# Minibinder variants against Protein Mom

The binder covered a surface of Protein Mom, from Rhodobacterales, made up of strands, helices and adjoining loops, with a mix of aromatic, aliphatic and basic side chains. All structures and binding effects here were computed, not measured, and may be mistaken.

Target sequence: MSLGWIGHHDALWACQTWHYSKTIPAGKTVKIGVFEAGRFIGVVIFSRGSNPRIGWGYDLDQTEVCELTRVALDAHKSPVTRIISEAMAMTKAANPGLRLIISYAAIEEGHHGGIYQAGNWIYEGSIKSYKVKIGDELVHGRSMSARIKGLGMTATEYAKSLGLEALPRVHLQRHKYLMPLDRKMRRQVALLAKEYPKADSDV

Starting 82-residue binder: MKFYEVLREVVASEEFQIVLEPEDVKKVGEAVENGEVDDLLKDVAEELGVSPEELLEKELTEDEKDVVIAAFYDFAEEYLNR

In silico complex, binder last:
Amino acid sequence: MSLGWIGHHDALWACQTWHYSKTIPAGKTVKIGVFEAGRFIGVVIFSRGSNPRIGWGYDLDQTEVCELTRVALDAHKSPVTRIISEAMAMTKAANPGLRLIISYAAIEEGHHGGIYQAGNWIYEGSIKSYKVKIGDELVHGRSMSARIKGLGMTATEYAKSLGLEALPRVHLQRHKYLMPLDRKMRRQVALLAKEYPKADSDV
Amino acid sequence: MKFYEVLREVVASEEFQIVLEPEDVKKVGEAVENGEVDDLLKDVAEELGVSPEELLEKELTEDEKDVVIAAFYDFAEEYLNR
């Protein structure tokens, strides 16, 4: 197994091919290609820079925290935990100020975070993400507000222009996992640890 | 318009109230009224290049209001997940 930096086109193709979302994260990303015997078999993506507030709960600035946002793999011989561990080491080496990596398991997709549990990540609990659904599009409140203001409409008028009585709210739930990258950070986030969620927990 | 006036205007806005459930809007509104916005204040103050104390008294330009509003949406989601 070998890892290497890859570009947007190859990362997008891997997500479209091997990830349920079929998408690449918005904003600034770090993209690591995964290779076995010279074959491109996946991507690991870290997101940085577009959400400076991800570190607020940990007293960290934007350069000290990032999100592991995609693990998109074909059939592979190397354990997923090794692939992720080496990708994190590569990212840390390129970003030596990094202290914490955050990742989420999408509860709505039936995920409990087994790969993060196997990697000994700290489980902090579930969180909600607040969106509005327009057809197949999920829109952040910030983006929805800007869109409606740009159209010169009320939210009710905009919904009616789409044939709706109101804009549909969607509350997505995710299991939140933490990987501290230094001893001091580990001591800090260890206080937040909860018992891992069970496999097949769908309530 | 000053920092807290902008926050109160957003909490009362139709756009904000349709993104969140009514009980969540109430929780965020109470956080604003109780001054439980230190992380938001410090973050915006740093972005605008002023002290938090200066930010509280500043009459915000339209561009500065947009910075506050964007940060407030992120604050609300983070606050509700505490």
């Amino acid at each position: 197994m070998s890892l290497g930096w890859i570009g947007h086109h190859d990362a997008l193709w891997a997500c479209q091919t091997w990830h349920y979302s079929k998408t690449i994260p918005a904003g600034k990303t770090v993209k690591i290609g995964v290779f076995e015997a010279g074959r491109f078999i996946g991507v690991v993506i870290f997101s940085r820079g577009s959400n400076p507030r991800i570190g607020w709960g940990y007293d960290l600035d934007q350069t000290e925290v990032c999100e592991l946002t995609r693990v998109a793999l074909d059939a592979h011989k190397s354990p997923v935990t090794r692939i992720i561990s080496e990708a994190m080491a590569m990212t840390k080496a390129a970003n030596p100020g990094l202290r914490l990596i955050i990742s989420y398991a999408a509860i709505e997709e039936g995920h409990h975070g087994g790969i993060y549990q196997a990697g000994n990540w700290i489980y902090e609990g579930s969180i909600k993400s607040y969106k509005v659904k327009i057809g197949d599009e999920l829109v952040h409140g910030r983006s929805m507000s800007a869109r409606i203001k740009g159209l010169g409409m009320t939210a009710t008028e905009y919904a009616k222009s789409l044939g709706l009585e109101a804009l549909p709210r969607v509350h997505l739930q995710r299991h939140k996992y933490l990987m501290p990258l230094d001893r001091k950070m580990r001591r800090q986030v260890a206080l937040l640890a909860k018992e891992y969620p069970k496999a097949d927990s769908d309530v | 318009m000053k920092f807290y006036e902008v926050l109160r205007e957003v909490v009362a806005s139709e756009e904000f109230q349709i993104v969140l459930e009514p009980e969540d809007v109430k929780k965020v509104g109470e956080a604003v009224e109780n001054g439980e916005v230190d992380d938001l204040l410090k973050d915006v103050a740093e972005e605008l290049g002023v002290s938090p104390e200066e930010l509280l008294e500043k009459e915000l330009t339209e561009d500065e209001k947009d910075v506050v509003i964007a940060a407030f949406y992120d604050f609300a989601e983070e606050y509700l997940n505490r």

Each mutant was made from the running best and compared with it, beginning with the starting design, which the model could not place confidently on the target. All mutations were in the binder.

1. E47Y was predicted to destabilize the complex. It exchanged an acid in helix 4 for an aromatic ring, but neither version had a reliable placement, so contacts could not explain the result.

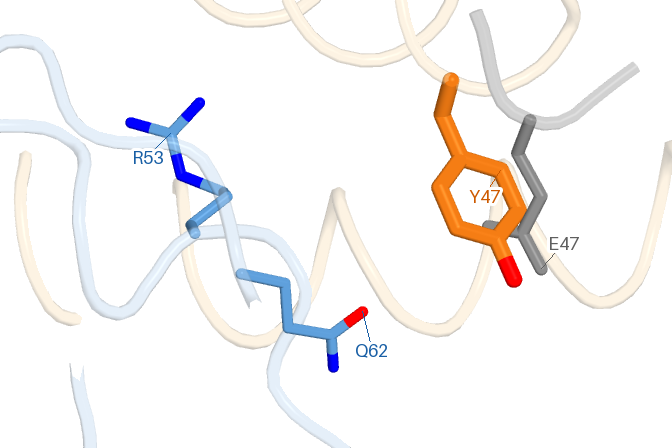
E47Y with target R53 and Q62, showing the old side chain in gray, the new one in orange and target residues in blue. Only one of the repeated predictions is pictured each time, with dashes for its possible hydrogen bonds; the discussion ignores those that don't recur across predictions.

2. With E14R and D39F, predicted affinity was lower. The pair reversed a charge in helix 2 and replaced an acid in helix 4 with a hydrophobic ring. The binding mode remained uncertain, and neither mutation could be blamed alone.

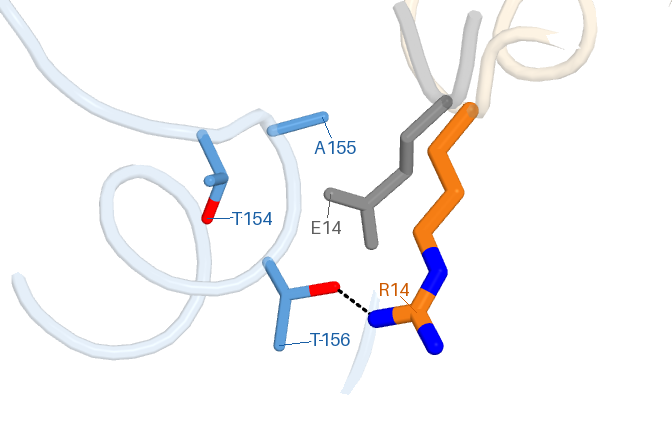
E14R with target T154, A155 and T156.

3. E21N with L40W made binding less likely, by the model. A loop lost a negative charge and helix 4 gained bulk, with no dependable interface to show which mattered.

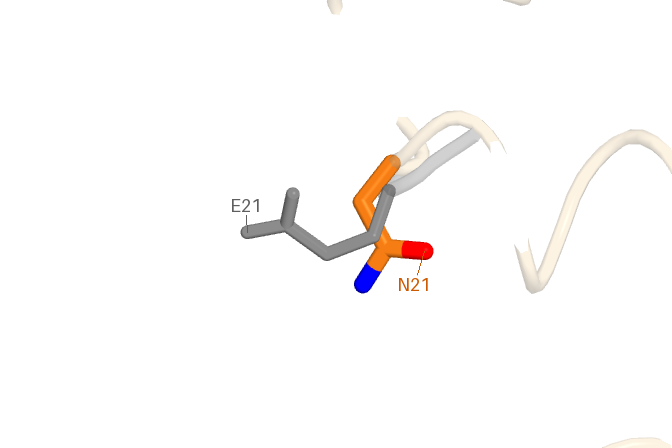
E21N, with the old binder overlaid on the new placement and no target residue close enough to draw.

4. L40I and N81Y together lowered predicted affinity. One put a beta-branched side chain in helix 4, and the other an aromatic ring at the end of helix 6. The binder's position was again too uncertain to suggest a cause.

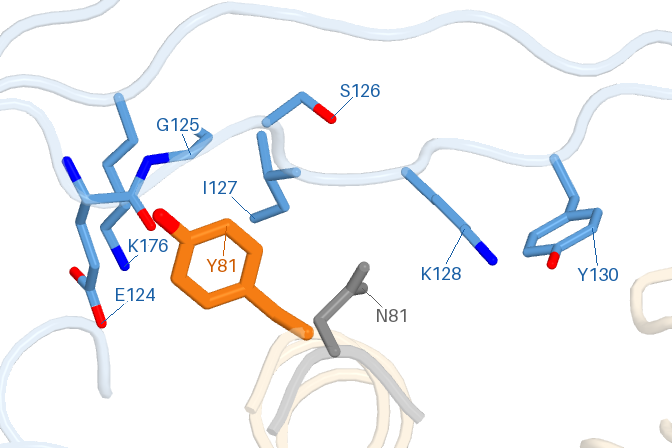
N81Y with target residues including I127, K128 and Y130.

5. L20Q with L80F was predicted to destabilize the complex. A loop leucine became polar and a helix 6 leucine became aromatic, without yielding trustworthy contacts. The starting design remained the running best.

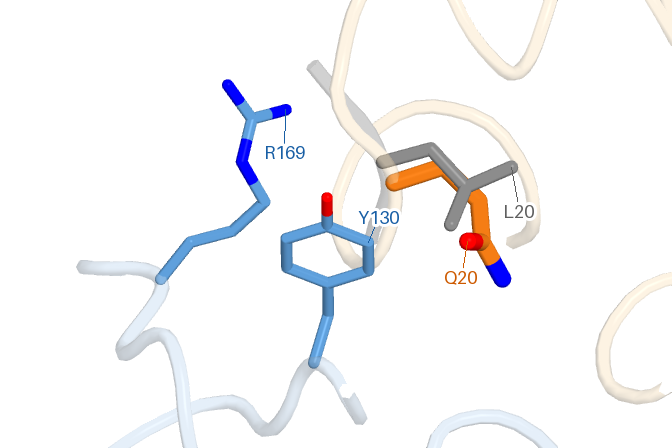
L20Q with target Y130 and R169.

6. L20F made predicted affinity far higher. The binder now had a defined placement, in which this loop residue rested against target Y130 and formed a backbone hydrogen bond to target R169. Contact between the two aromatic rings plausibly anchored the loop better than leucine or glutamine could. This mutant became the running best.

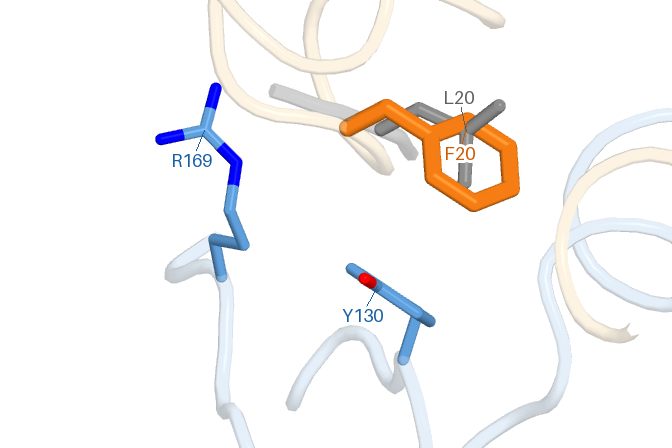
L20F with target Y130 and R169.

7. R82W left the binder less likely to bind, by the model. The terminal arginine had no consistent partner, and tryptophan only grazed target G57. Elsewhere, binder L40 and E78 gained contacts with target W56 and N51, respectively, while binder I18, E77 and E78 lost theirs with target A155, S129 and W56. The large ring apparently offered too little to offset this rearrangement and was not kept.

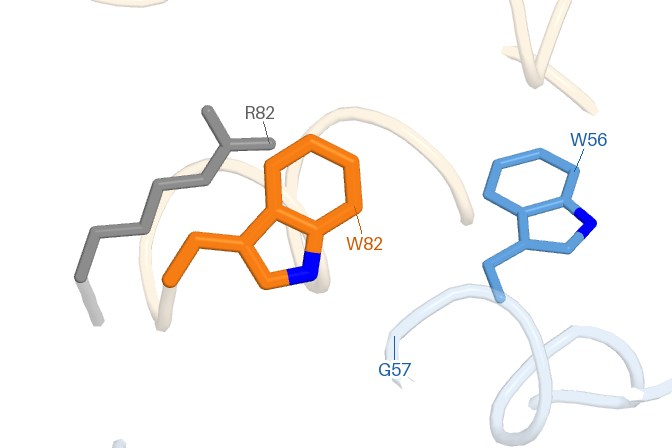
R82W with target W56 and G57.

8. I18A and E78Y were together predicted to stabilize the complex. In helix 2, alanine gave up isoleucine's contacts with target V132 and A155 but kept the backbone hydrogen bond to target R169. In helix 6, tyrosine lay against target W56, as glutamate had, and also reached G57. Binder E14, E15 and V19 gained hydrogen bonds to target T154, A155 and H171, respectively, though E14 lost its packing against A155. A resettled helix 2, better aromatic contact or both may have helped. Both mutations were carried forward.

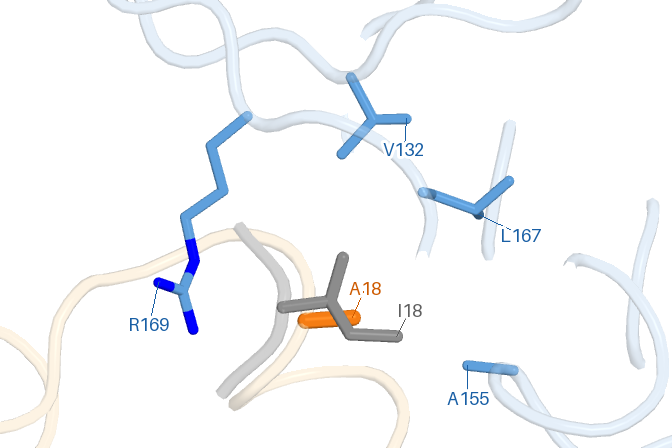
I18A with target V132, A155, L167 and R169.

9. F20Y left predicted affinity about the same. Tyrosine met target Y130 as phenylalanine had and made a backbone hydrogen bond to target R169, while binder E77 lost its bond to the Y130 backbone. The ring seemed to be the useful part, with no net gain from the hydroxyl. The running best kept F20.

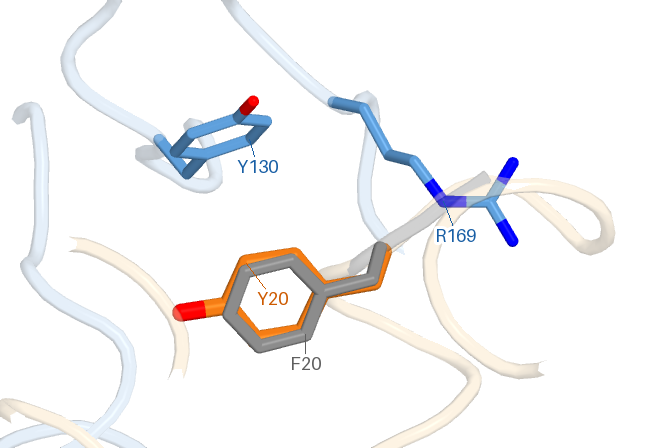
F20Y with target Y130 and R169.

10. E21Y with L80V was predicted to destabilize the complex greatly. Tyrosine in the loop still lay against target R169 and H171 but could not form glutamate's salt bridge to R169. Valine in helix 6 retained contact with target Y130. Binder D24 gained contacts with Y130, while binder E14 and E15 lost hydrogen bonds to the backbone of target A155. The missing charge pair was a plausible cause, though it was not isolated. Neither mutation was kept.

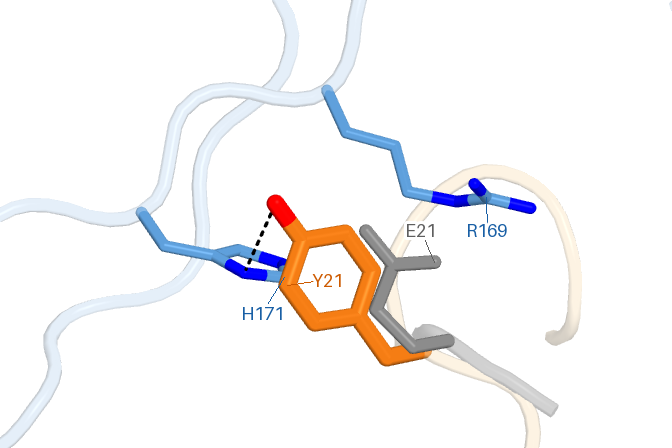
E21Y with target R169 and H171.

11. After E77D, predicted affinity was essentially unchanged. The shorter acid in helix 6 kept its hydrogen bond to target H140 and settled against that residue, but no longer touched target Y130 or bonded to its backbone. Binder E14 and N81 also lost contacts with target A155 and K128, respectively. Either acid appeared adequate beside H140, and E77 stayed.

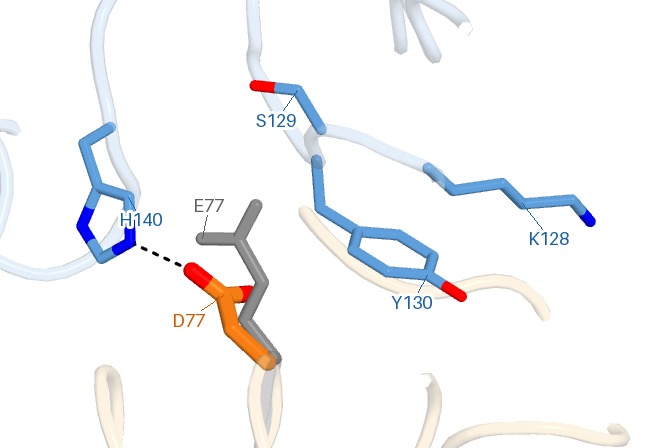
E77D with target K128, S129, Y130 and H140.

12. E15L and D39V made binding more likely, by the model. In helix 2, glutamate had touched target I148 and hydrogen-bonded to the A155 backbone, whereas leucine nestled among target M144, S145, I148 and A155. In helix 4, valine sat against target W56, which aspartate had only brushed. Matching nonpolar side chains to these largely nonpolar patches probably outweighed the contacts lost by binder E14, V19 and Y78, although each mutation's share was unknown. This mutant became the running best.

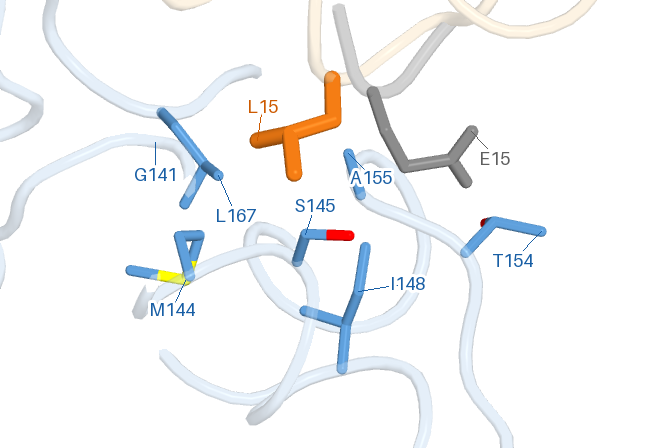
E15L with target residues including M144, S145, I148 and A155.

13. V19F with A70T gave a lower predicted affinity. Phenylalanine in helix 2 kept the backbone hydrogen bond to target H171 but traded valine's contact with Y130 for target K131, V132, H140, G141 and M144. Threonine in helix 6 touched target R142, as alanine had. The contacts did not explain the decline, though crowding by the ring or threonine's weaker helix preference could have contributed. Both were set aside.

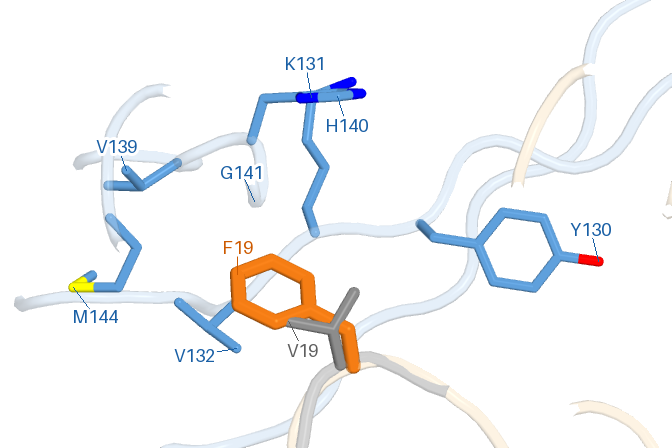
V19F with target residues including Y130, V132, H140 and M144.

14. Y78R was predicted to destabilize the complex. Arginine still lay against target W56, and binder N81 gained a contact with target K128. A flexible, positive side chain probably suited this tryptophan, on an already basic surface, less well than an aromatic ring did. Y78 was retained.

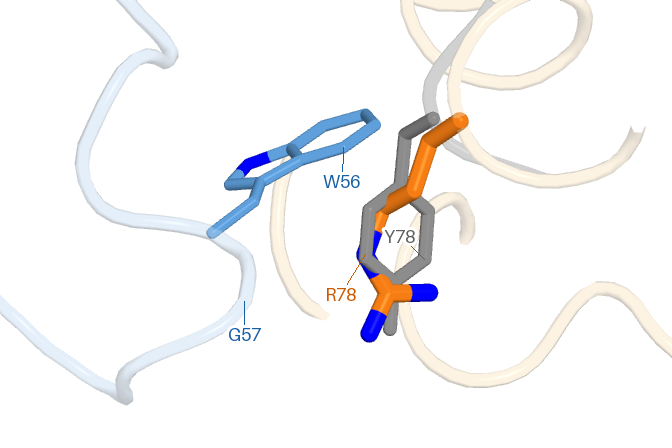
Y78R with target W56 and G57.

15. With L15N and A18E, predicted affinity was far lower. Asparagine hydrogen-bonded to the backbone of target A155 but gave up leucine's fit against the patch around M144 and I148. Glutamate kept the backbone bond to target R169, reached target A155, A166 and L167, and bonded to the L167 backbone. Binder V19 and N81 gained contacts, while F20 lost its backbone bond to R169. The new polar bonds probably could not repay the lost hydrophobic burial, but the two mutations were not separated. Neither was kept.

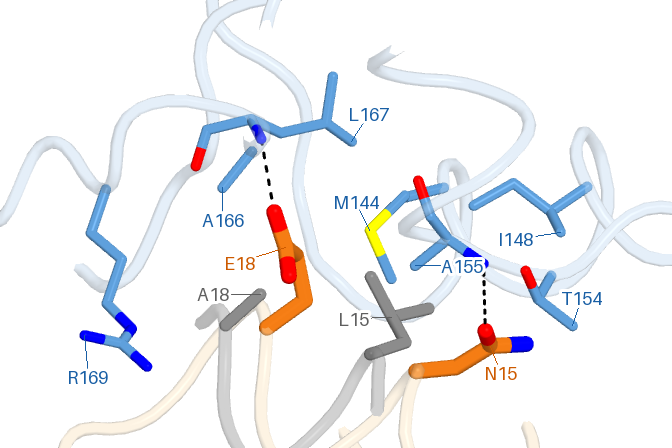
L15N and A18E with target residues including M144, I148, A155, L167 and R169.

The overall best was mutant 12, carrying E15L, I18A, L20F, D39V and E78Y. Its predicted affinity was far higher than the starting design's, and its interface was modelled with confidence.

Final binder: MKFYEVLREVVASELFQAVFEPEDVKKVGEAVENGEVDVLLKDVAEELGVSPEELLEKELTEDEKDVVIAAFYDFAEYYLNR

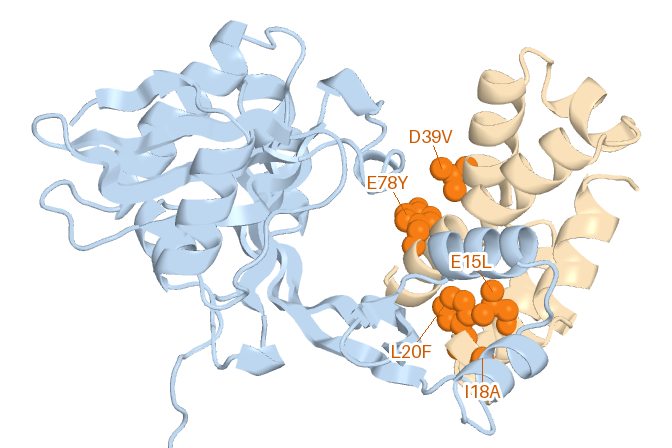
The whole final complex, with the target in pale blue, the binder in pale orange and side chains that differ from the start as orange spheres.

The predictions favored, most clearly, an aromatic ring at binder position 20 against target Y130, with neighboring backbone hydrogen bonds to target R169 and H171. Paired mutations supported leucine at 15 against target M144 and I148, a small residue at 18, and valine at 39 and tyrosine at 78 against target W56. Around these, the best model matched binder acids to target bases: E21 to R169, D43 and E47 to R53, D66 to K149, and D74 to R53 and R142. Either acid served at 77 beside target H140.

The predictions argued against tyrosine at binder position 47, arginine at 78 and tryptophan at 82. On the less direct evidence of paired mutations, they also disfavored removing the acid at 21, enlarging 19, and making both 15 and 18 polar.